# Designing a minibinder against 2-C-methyl-D-erythritol 2,4-cyclodiphosphate synthase

The target is 2-C-methyl-D-erythritol 2,4-cyclodiphosphate synthase, a bacterial enzyme of isoprenoid precursor synthesis. Its site is a face of β-strands bordered by loops and a short helix.

Target sequence: MGNSTRIGQGIDVHPLVEGRPLIVGGVGIPYDRGLEGDTDGDVLTHALMDAILGALALGDLGTYFKSDDPRVQGASSLTLLQQVVVMMKHHGYQLVSADMTIVAQKPKMAPYILAMRENLSRVCECDLDRMSVKATTTDHLGALGREEGIMALCVVLLGI

The 87-residue starting binder: MSEAEEKFEIMKKFDRHFVNQYALQVEEAEKKKGRPLTFEEKAEIFGGIANIFAKQFPKLSLEELKKLRKNLDEEDKKLKEELEKLR

Co-folded model of the target and the binder:
Amino acid sequence: MGNSTRIGQGIDVHPLVEGRPLIVGGVGIPYDRGLEGDTDGDVLTHALMDAILGALALGDLGTYFKSDDPRVQGASSLTLLQQVVVMMKHHGYQLVSADMTIVAQKPKMAPYILAMRENLSRVCECDLDRMSVKATTTDHLGALGREEGIMALCVVLLGI
Amino acid sequence: MSEAEEKFEIMKKFDRHFVNQYALQVEEAEKKKGRPLTFEEKAEIFGGIANIFAKQFPKLSLEELKKLRKNLDEEDKKLKEELEKLR
Repeated sequence: MGNSTRIGQGIDVHPLVEGRPLIVGGVGIPYDRGLEGDTDGDVLTHALMDAILGALALGDLGTYFKSDDPRVQGASSLTLLQQVVVMMKHHGYQLVSADMTIVAQKPKMAPYILAMRENLSRVCECDLDRMSVKATTTDHLGALGREEGIMALCVVLLGI
Repeated sequence: MSEAEEKFEIMKKFDRHFVNQYALQVEEAEKKKGRPLTFEEKAEIFGGIANIFAKQFPKLSLEELKKLRKNLDEEDKKLKEELEKLR
């Protein structure tokens, strides 16, 4: 039998726009702008989905959740993550660890990180201490430092 | 520690490298062009780096990842020095 553990990485970025709520890790964050996207724009949850799919060599989010699908339009990204978790379990894997980074100049993410970890670990059916979320800035450098968008990165370790 | 666990620990540290590469490539391109990049130009830079980091790096051997980590640390130092000279 081959190796029973796998590693994957997901990286996503969404523009900050007026007129949308800001949803990150399933948490509604009070702010004057939100993330653009076909779904709720939840960049952190998207990076996690891409990391899991990548670890299984199943492609990326766009492979399974098409932008022109009415069931995707406006959907909660946590609902889509639940579907990715079902796919992961069907392939015989579970999430062993996730390490995630939110890159945003503003707003400050720290007050919301625990709730994000709670949402993501609940959907992934793993212990809270297996779901790490961190936040950083580019120290005002580049498009992210100019508050034009928010980026998320995720590395996962899957096991049987 | 298994090989996958060692890879996981190395790859966890690539977040800062990705952030630095994206920010510096955008800034360098804007200075070269003499104008802000369009959304499409920024998306092209993002996609190129993301393809390497998210799709190619997880396929590397542990020894290749160790070399890569060392090279990325060195490259980040050089890029930061180059940008300071351009300011």

All structures and outcomes here come from computational prediction, not measurement. Each variant is built on and compared with the incumbent, the best design so far.

## 1. Binder Pro36 and Phe57

Do p.Pro36Lys and p.Phe57Met make a better or a worse binder? A better one, by prediction, and both are carried forward.

Loop residue Pro36 has no steady target contact, whereas Lys36 forms a salt bridge with target Glu148, albeit near the like-charged Arg146. Position 57, in helix 2, makes no lasting contact either way. The bridge may help, but neither replacement is tested alone.

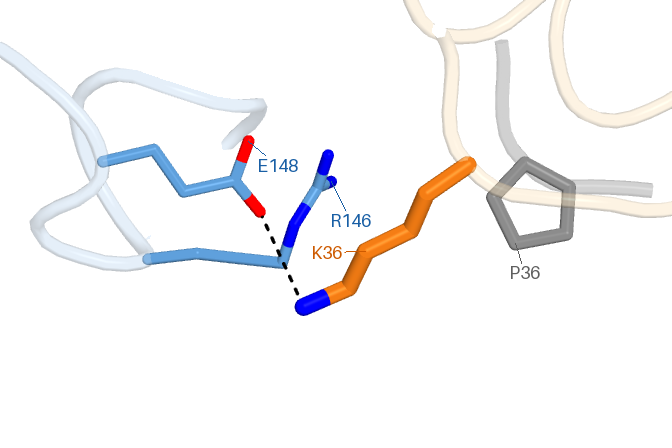
Close-up of p.Pro36Lys with target Arg146 and Glu148, showing the old side chain in gray, the new in orange and target residues in blue. These views use one predicted model apiece and draw its polar contacts as dashes; only those that persist from model to model count as bonds in the text.

## 2. Binder Asp15 and Glu27

Which way does affinity move with p.Asp15Leu and p.Glu27Lys? Sharply downward, as predicted.

In the incumbent's helix 1, Asp15 hydrogen-bonds to target Thr101, and Glu27 pairs with target Arg146. Leucine cannot make that hydrogen bond, and lysine reverses the charge. Either could matter, but the variant cannot be placed reliably on the target.

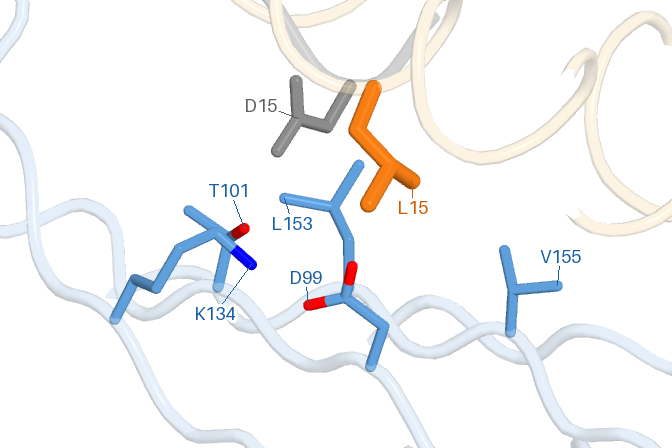
Position 15 in p.Asp15Leu, with target Asp99, Thr101, Lys134 and Leu153.

## 3. Binder Val19 and Lys42

Do p.Val19Ala and p.Lys42Arg improve or worsen binding? They are predicted to worsen it.

Ala19 still touches target Val103, as valine does. In helix 2, Arg42 keeps lysine's charge but loses its salt bridge to target Glu148. That loss or the smaller side chain at 19 could be responsible.

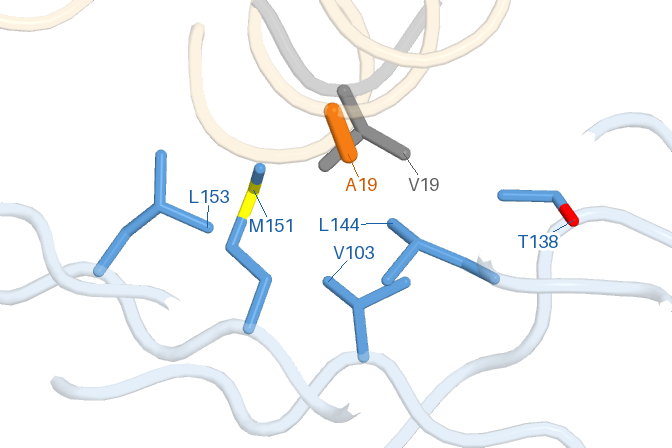
The p.Val19Ala replacement near target Val103, Thr138 and Leu153.

## 4. Binder Phe8 and Met57

Is binding gained or reduced with p.Phe8Tyr and p.Met57Lys? Reduced, in the model.

Tyr8, in helix 1, retains phenylalanine's contacts with target Ser97, Val155, Val156 and Leu157 and adds a hydrogen bond to Ser97. Position 57 remains uninvolved. A hydroxyl may be costly to bury in this largely nonpolar patch, though Lys57 could also contribute.

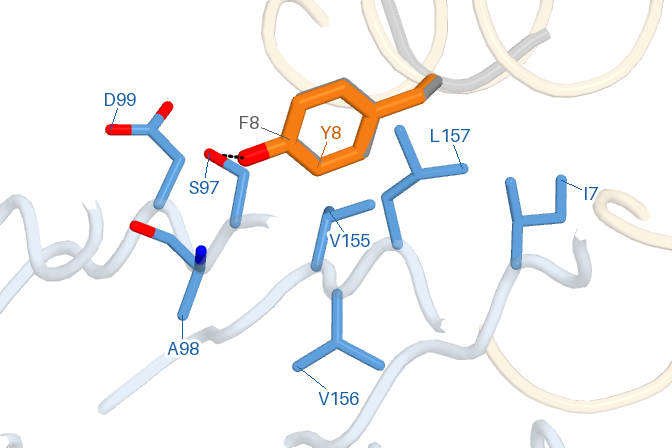
The p.Phe8Tyr replacement beside target Ser97, Val155 and Leu157.

## 5. Binder Asp15

Is binding tighter, looser or the same with p.Asp15Ala? Much looser, by prediction.

Alanine still meets target Leu153 but gives up both the hydrogen bond and the packing with Thr101. This lone replacement shows that the model depends on Asp15, probably for its carboxylate, which leucine also lacks.

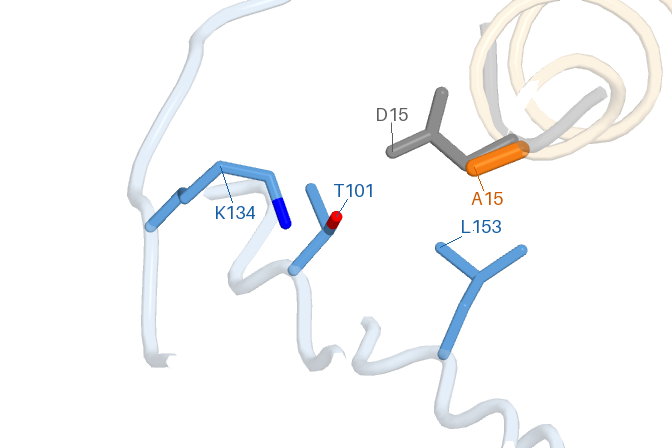
The p.Asp15Ala replacement with target Thr101, Lys134 and Leu153.

## 6. Binder Glu28

Does p.Glu28Ile make a better binder? Yes, the model says, and Ile28 joins the incumbent.

Neither side chain at this helix 1 position steadily touches the target. Binder Phe18 gains packing against target Ile11, Met151 and Leu153, while other contacts lapse. The effect seems indirect, and the contacts do not settle its cause.

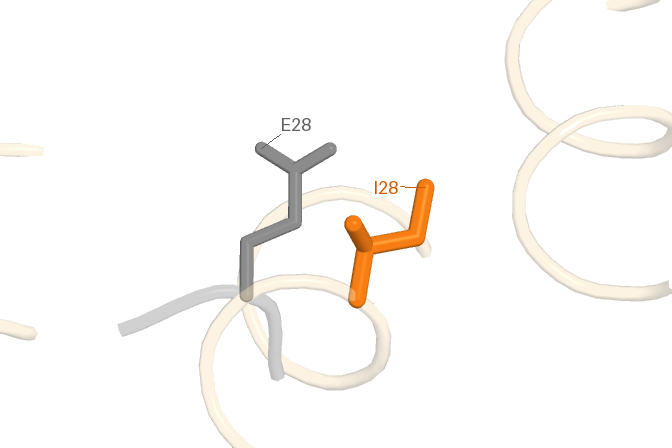
The p.Glu28Ile replacement, with no target residue near enough to draw.

## 7. Binder Ala23 and Phe53

Is the binder better or worse with p.Ala23Gly and p.Phe53Tyr? Far worse, as modelled.

Ala23 rests against target Thr138 and Leu141, whereas glycine only grazes the loop and may destabilize helix 1. In helix 2, Tyr53 spreads across target Gln9, Gly10, Ile11 and Leu153 but loses Phe53's backbone hydrogen bond to Gln9. Binder Phe18 also loses its packing, perhaps through crowding.

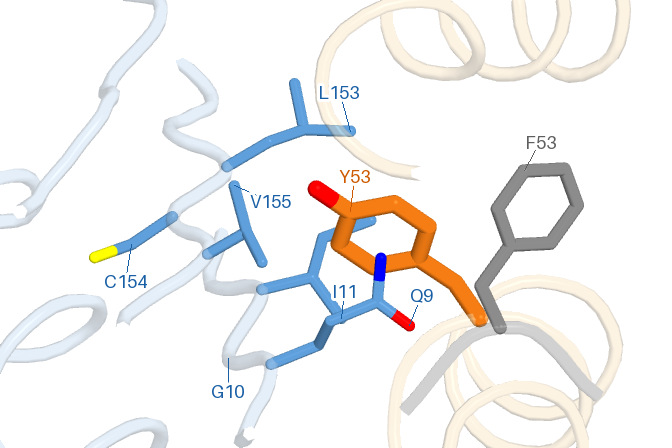
The p.Phe53Tyr replacement with target Gln9, Gly10, Ile11 and Leu153.

## 8. Binder Glu27 and Glu30

Where does affinity go with p.Glu27Phe and p.Glu30Asp? Downward, the prediction indicates.

Phe27 keeps contact with target Leu141 but loses glutamate's hydrogen bond to the Gly142 backbone. The shorter Asp30, also in helix 1, still pairs with target Arg146. The missing hydrogen bond is a plausible cause, though not isolated.

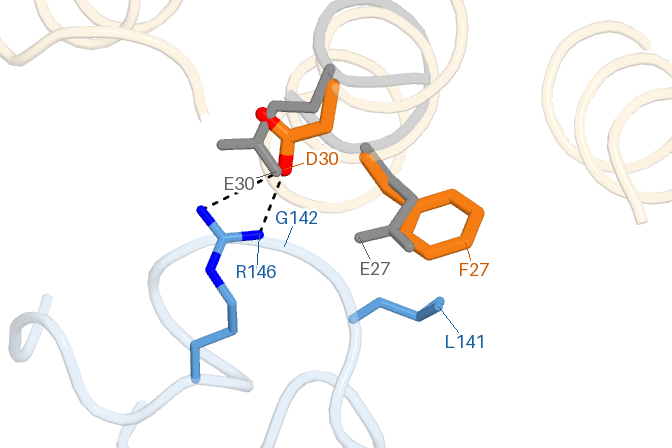
The p.Glu27Phe and p.Glu30Asp replacements beside target Leu141, Gly142 and Arg146.

## 9. Binder Ala23 and Asn51

Will p.Ala23Ile and p.Asn51Asp improve binding or worsen it? They are expected to worsen it greatly.

Ile23 adds target Leu144 to alanine's partners, while position 51, in helix 2, has no steady contact before or after. Binder Arg16 and Phe53 lose hydrogen bonds to target Thr137 and Gln9, respectively. The branched side chain may wedge helix 1 away, although the new charge could also matter.

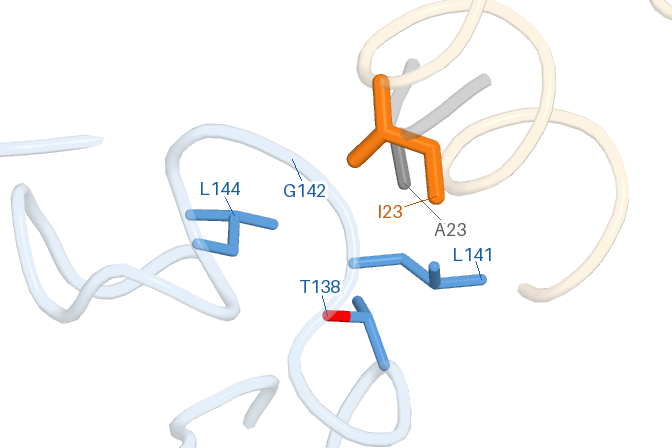
The p.Ala23Ile replacement with target Thr138, Leu141 and Leu144.

## 10. Binder Lys36 and Phe46

Do p.Lys36Glu and p.Phe46Ala bring a gain or a reduction in binding? A large predicted reduction.

The model finds no dependable arrangement for this complex. In the incumbent, Lys36 pairs with target Glu148, which glutamate should repel. Phe46, in helix 2, covers target Ile11, Asp12, Val13 and Met151, a span too broad for alanine. Either loss might suffice.

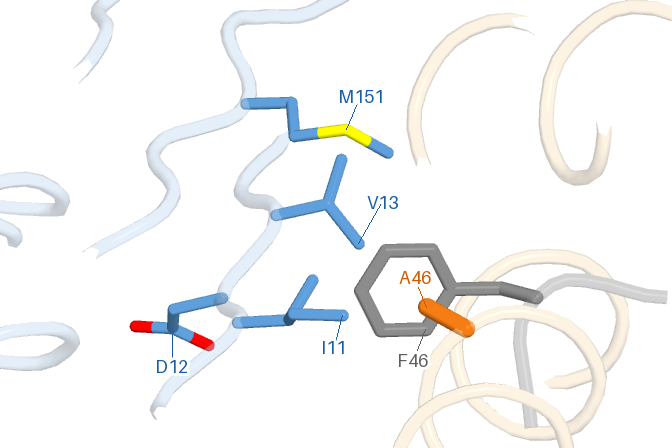
The p.Phe46Ala replacement with target Ile11, Asp12, Val13 and Met151.

## 11. Binder Arg16 and Phe53

What is the verdict on p.Arg16His and p.Phe53Ala: tighter, looser or the same? Tighter, by prediction, and both enter the incumbent.

In helix 1, Arg16 hydrogen-bonds to target Thr136 and the Thr137 backbone, whereas His16 only brushes Thr136. Ala53 loses the ring's contact with target Ile11 but keeps the backbone hydrogen bond to Gln9. These losses do not explain the gain; perhaps smaller side chains let the helices settle more comfortably.

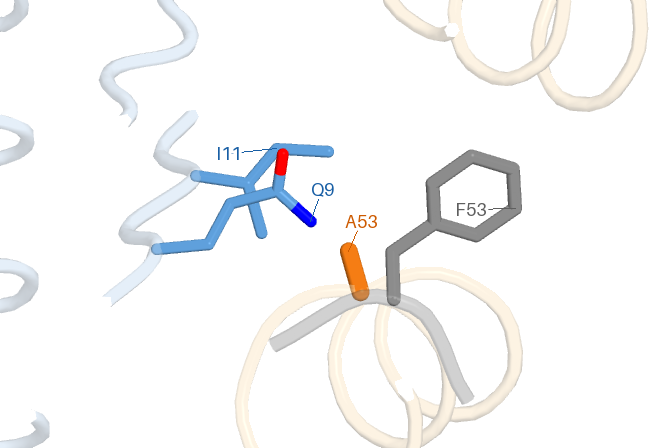
The p.Phe53Ala replacement beside target Gln9 and Ile11.

## 12. Binder Ser2 and Phe8

Do p.Ser2Asp and p.Phe8Leu make this a better binder? No, a far worse one in the model.

Position 2, in the N-terminal loop, just skims target Thr5 either way. Leu8 keeps target Val155 and Leu157 but loses phenylalanine's contacts with Ser97, Ala98 and Val156. Leucine probably underfills this patch, though Asp2 may share the blame.

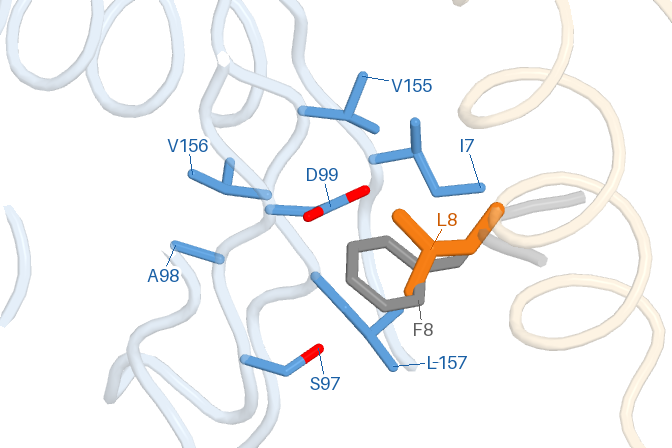
The p.Phe8Leu replacement with target Ser97, Ala98, Val155, Val156 and Leu157.

## 13. Binder Ala50

Does p.Ala50Phe give a better or a worse binder? A worse one, as computed.

Ala50, in helix 2, hardly reaches target Ile11, whereas Phe50 packs against it. The extra contact does not explain the decline; the ring may be too bulky here.

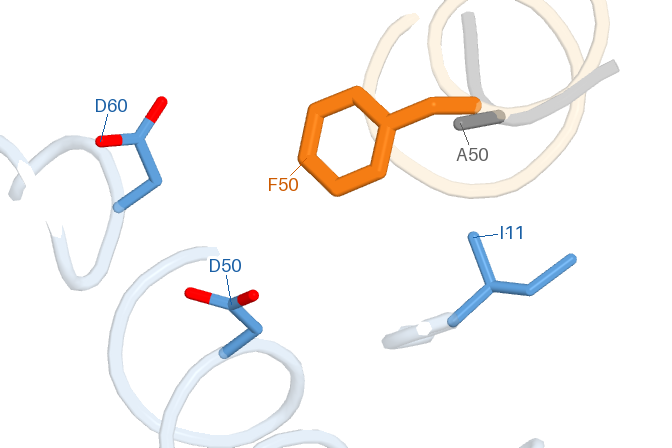
The binder's p.Ala50Phe replacement near target Ile11, Asp50 and Asp60.

## 14. Binder Val19

In which direction does p.Val19Phe move affinity? Neither; predicted affinity stays about level, and the incumbent stands.

Phe19 keeps valine's contact with target Val103 and adds Thr136, while binder Asp15 loses the salt bridge it now makes with target Lys134. There appears to be room for a ring, but no net benefit.

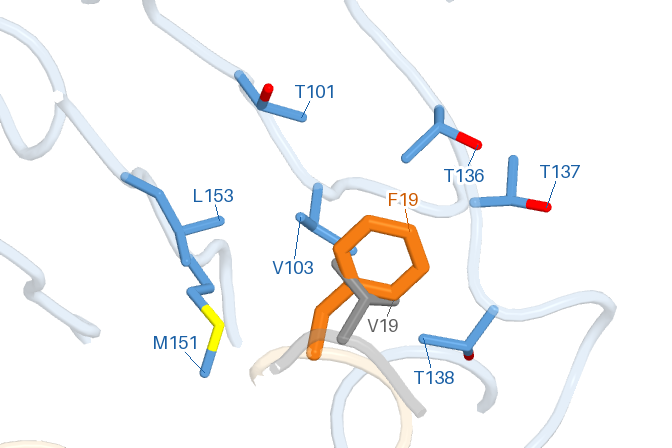
The p.Val19Phe replacement with target Val103 and Thr136.

## 15. Binder Lys12 and Glu27

Is binding improved or worsened by p.Lys12Arg and p.Glu27Asp? Worsened, according to the prediction.

In helix 1, Arg12 adds a salt bridge to lysine's contact with target Asp99. Asp27 keeps the hydrogen bond to target Gly142 and pairs with Arg146, but leaves Leu141. Binder Asp15 loses its bridge to target Lys134, and binder Ala23 and Val26 lose loop contacts. The new bridges may come at the expense of fit.

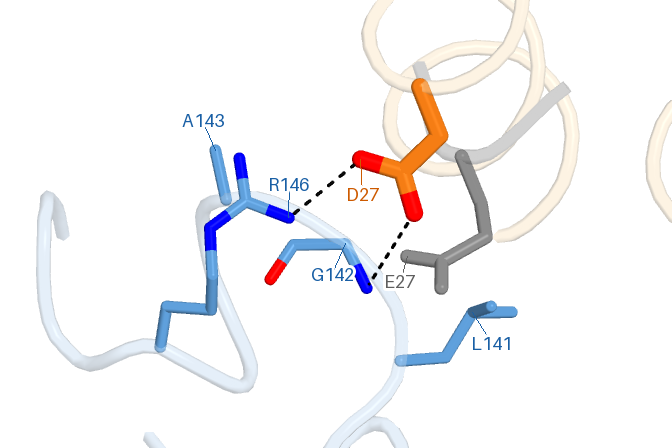
The p.Glu27Asp replacement beside target Leu141, Gly142 and Arg146.

## 16. Binder Ala4 and Lys7

Is binding gained or reduced with p.Ala4Val and p.Lys7Ile? Greatly reduced, the model suggests.

Val4 touches target Ile7 instead of alanine's partner, Thr5, and binder position 7 meets target Ile7 before and after. Farther along, binder Asp15 and Val26 lose packing against target Thr101 and Gly142. Two β-branched residues may disturb the start of helix 1, though the contacts hardly explain so large a drop.

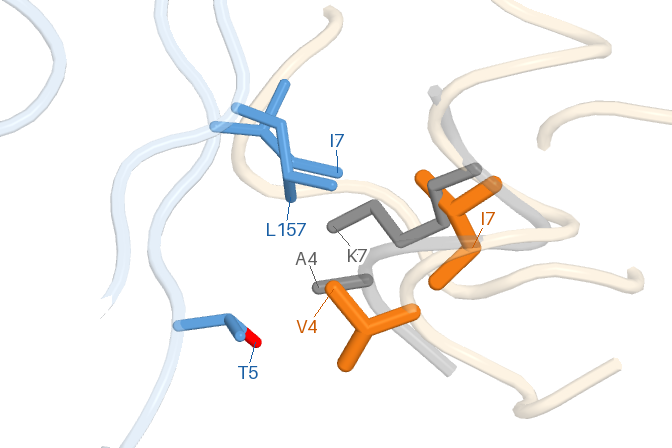
The p.Ala4Val and p.Lys7Ile replacements with target Thr5, Ile7 and Leu157.

## What the target wants

The best design is variant 11, which carries p.Arg16His, p.Glu28Ile, p.Pro36Lys, p.Phe53Ala and p.Phe57Met. Its interface is confidently modelled, and it is predicted to bind far better than the starting design.

Final sequence: MSEAEEKFEIMKKFDHHFVNQYALQVEIAEKKKGRKLTFEEKAEIFGGIANIAAKQMPKLSLEELKKLRKNLDEEDKKLKEELEKLR

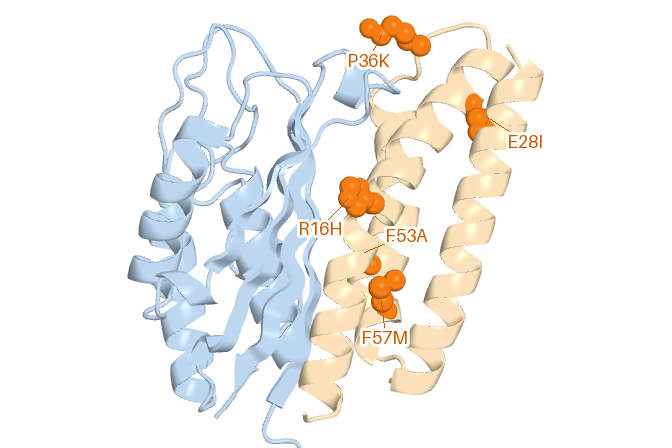
The final complex, with the target pale blue, the binder pale orange and side chains that differ from the start as orange spheres.

The predictions most clearly favor aspartate at binder position 15, facing target Thr101 and Lys134. Evidence from paired replacements also supports phenylalanine at 8, over the target's Val155 patch, and at 46, across target Ile11 to Val13.

Around the target's loop and short helix, the modelled preference is for binder Ala23 against Leu141, Glu27 reaching both Leu141 and the Gly142 backbone, and Glu30 pairing with Arg146. Binder Lys36 and Lys42 complement target Glu148. Binder position 19 accepts valine or phenylalanine, while alanine suits 50 and, alongside His16, 53.

The predictions discourage removing the carboxylate at binder position 15 or adding bulk at 50. Less certainly, they discourage shrinking Phe8 or Phe46, changing the size of Ala23, reversing the charge at 27 or 36, and β-branching at 4 and 7 together. An added contact is worth having only if the rest of the interface still fits.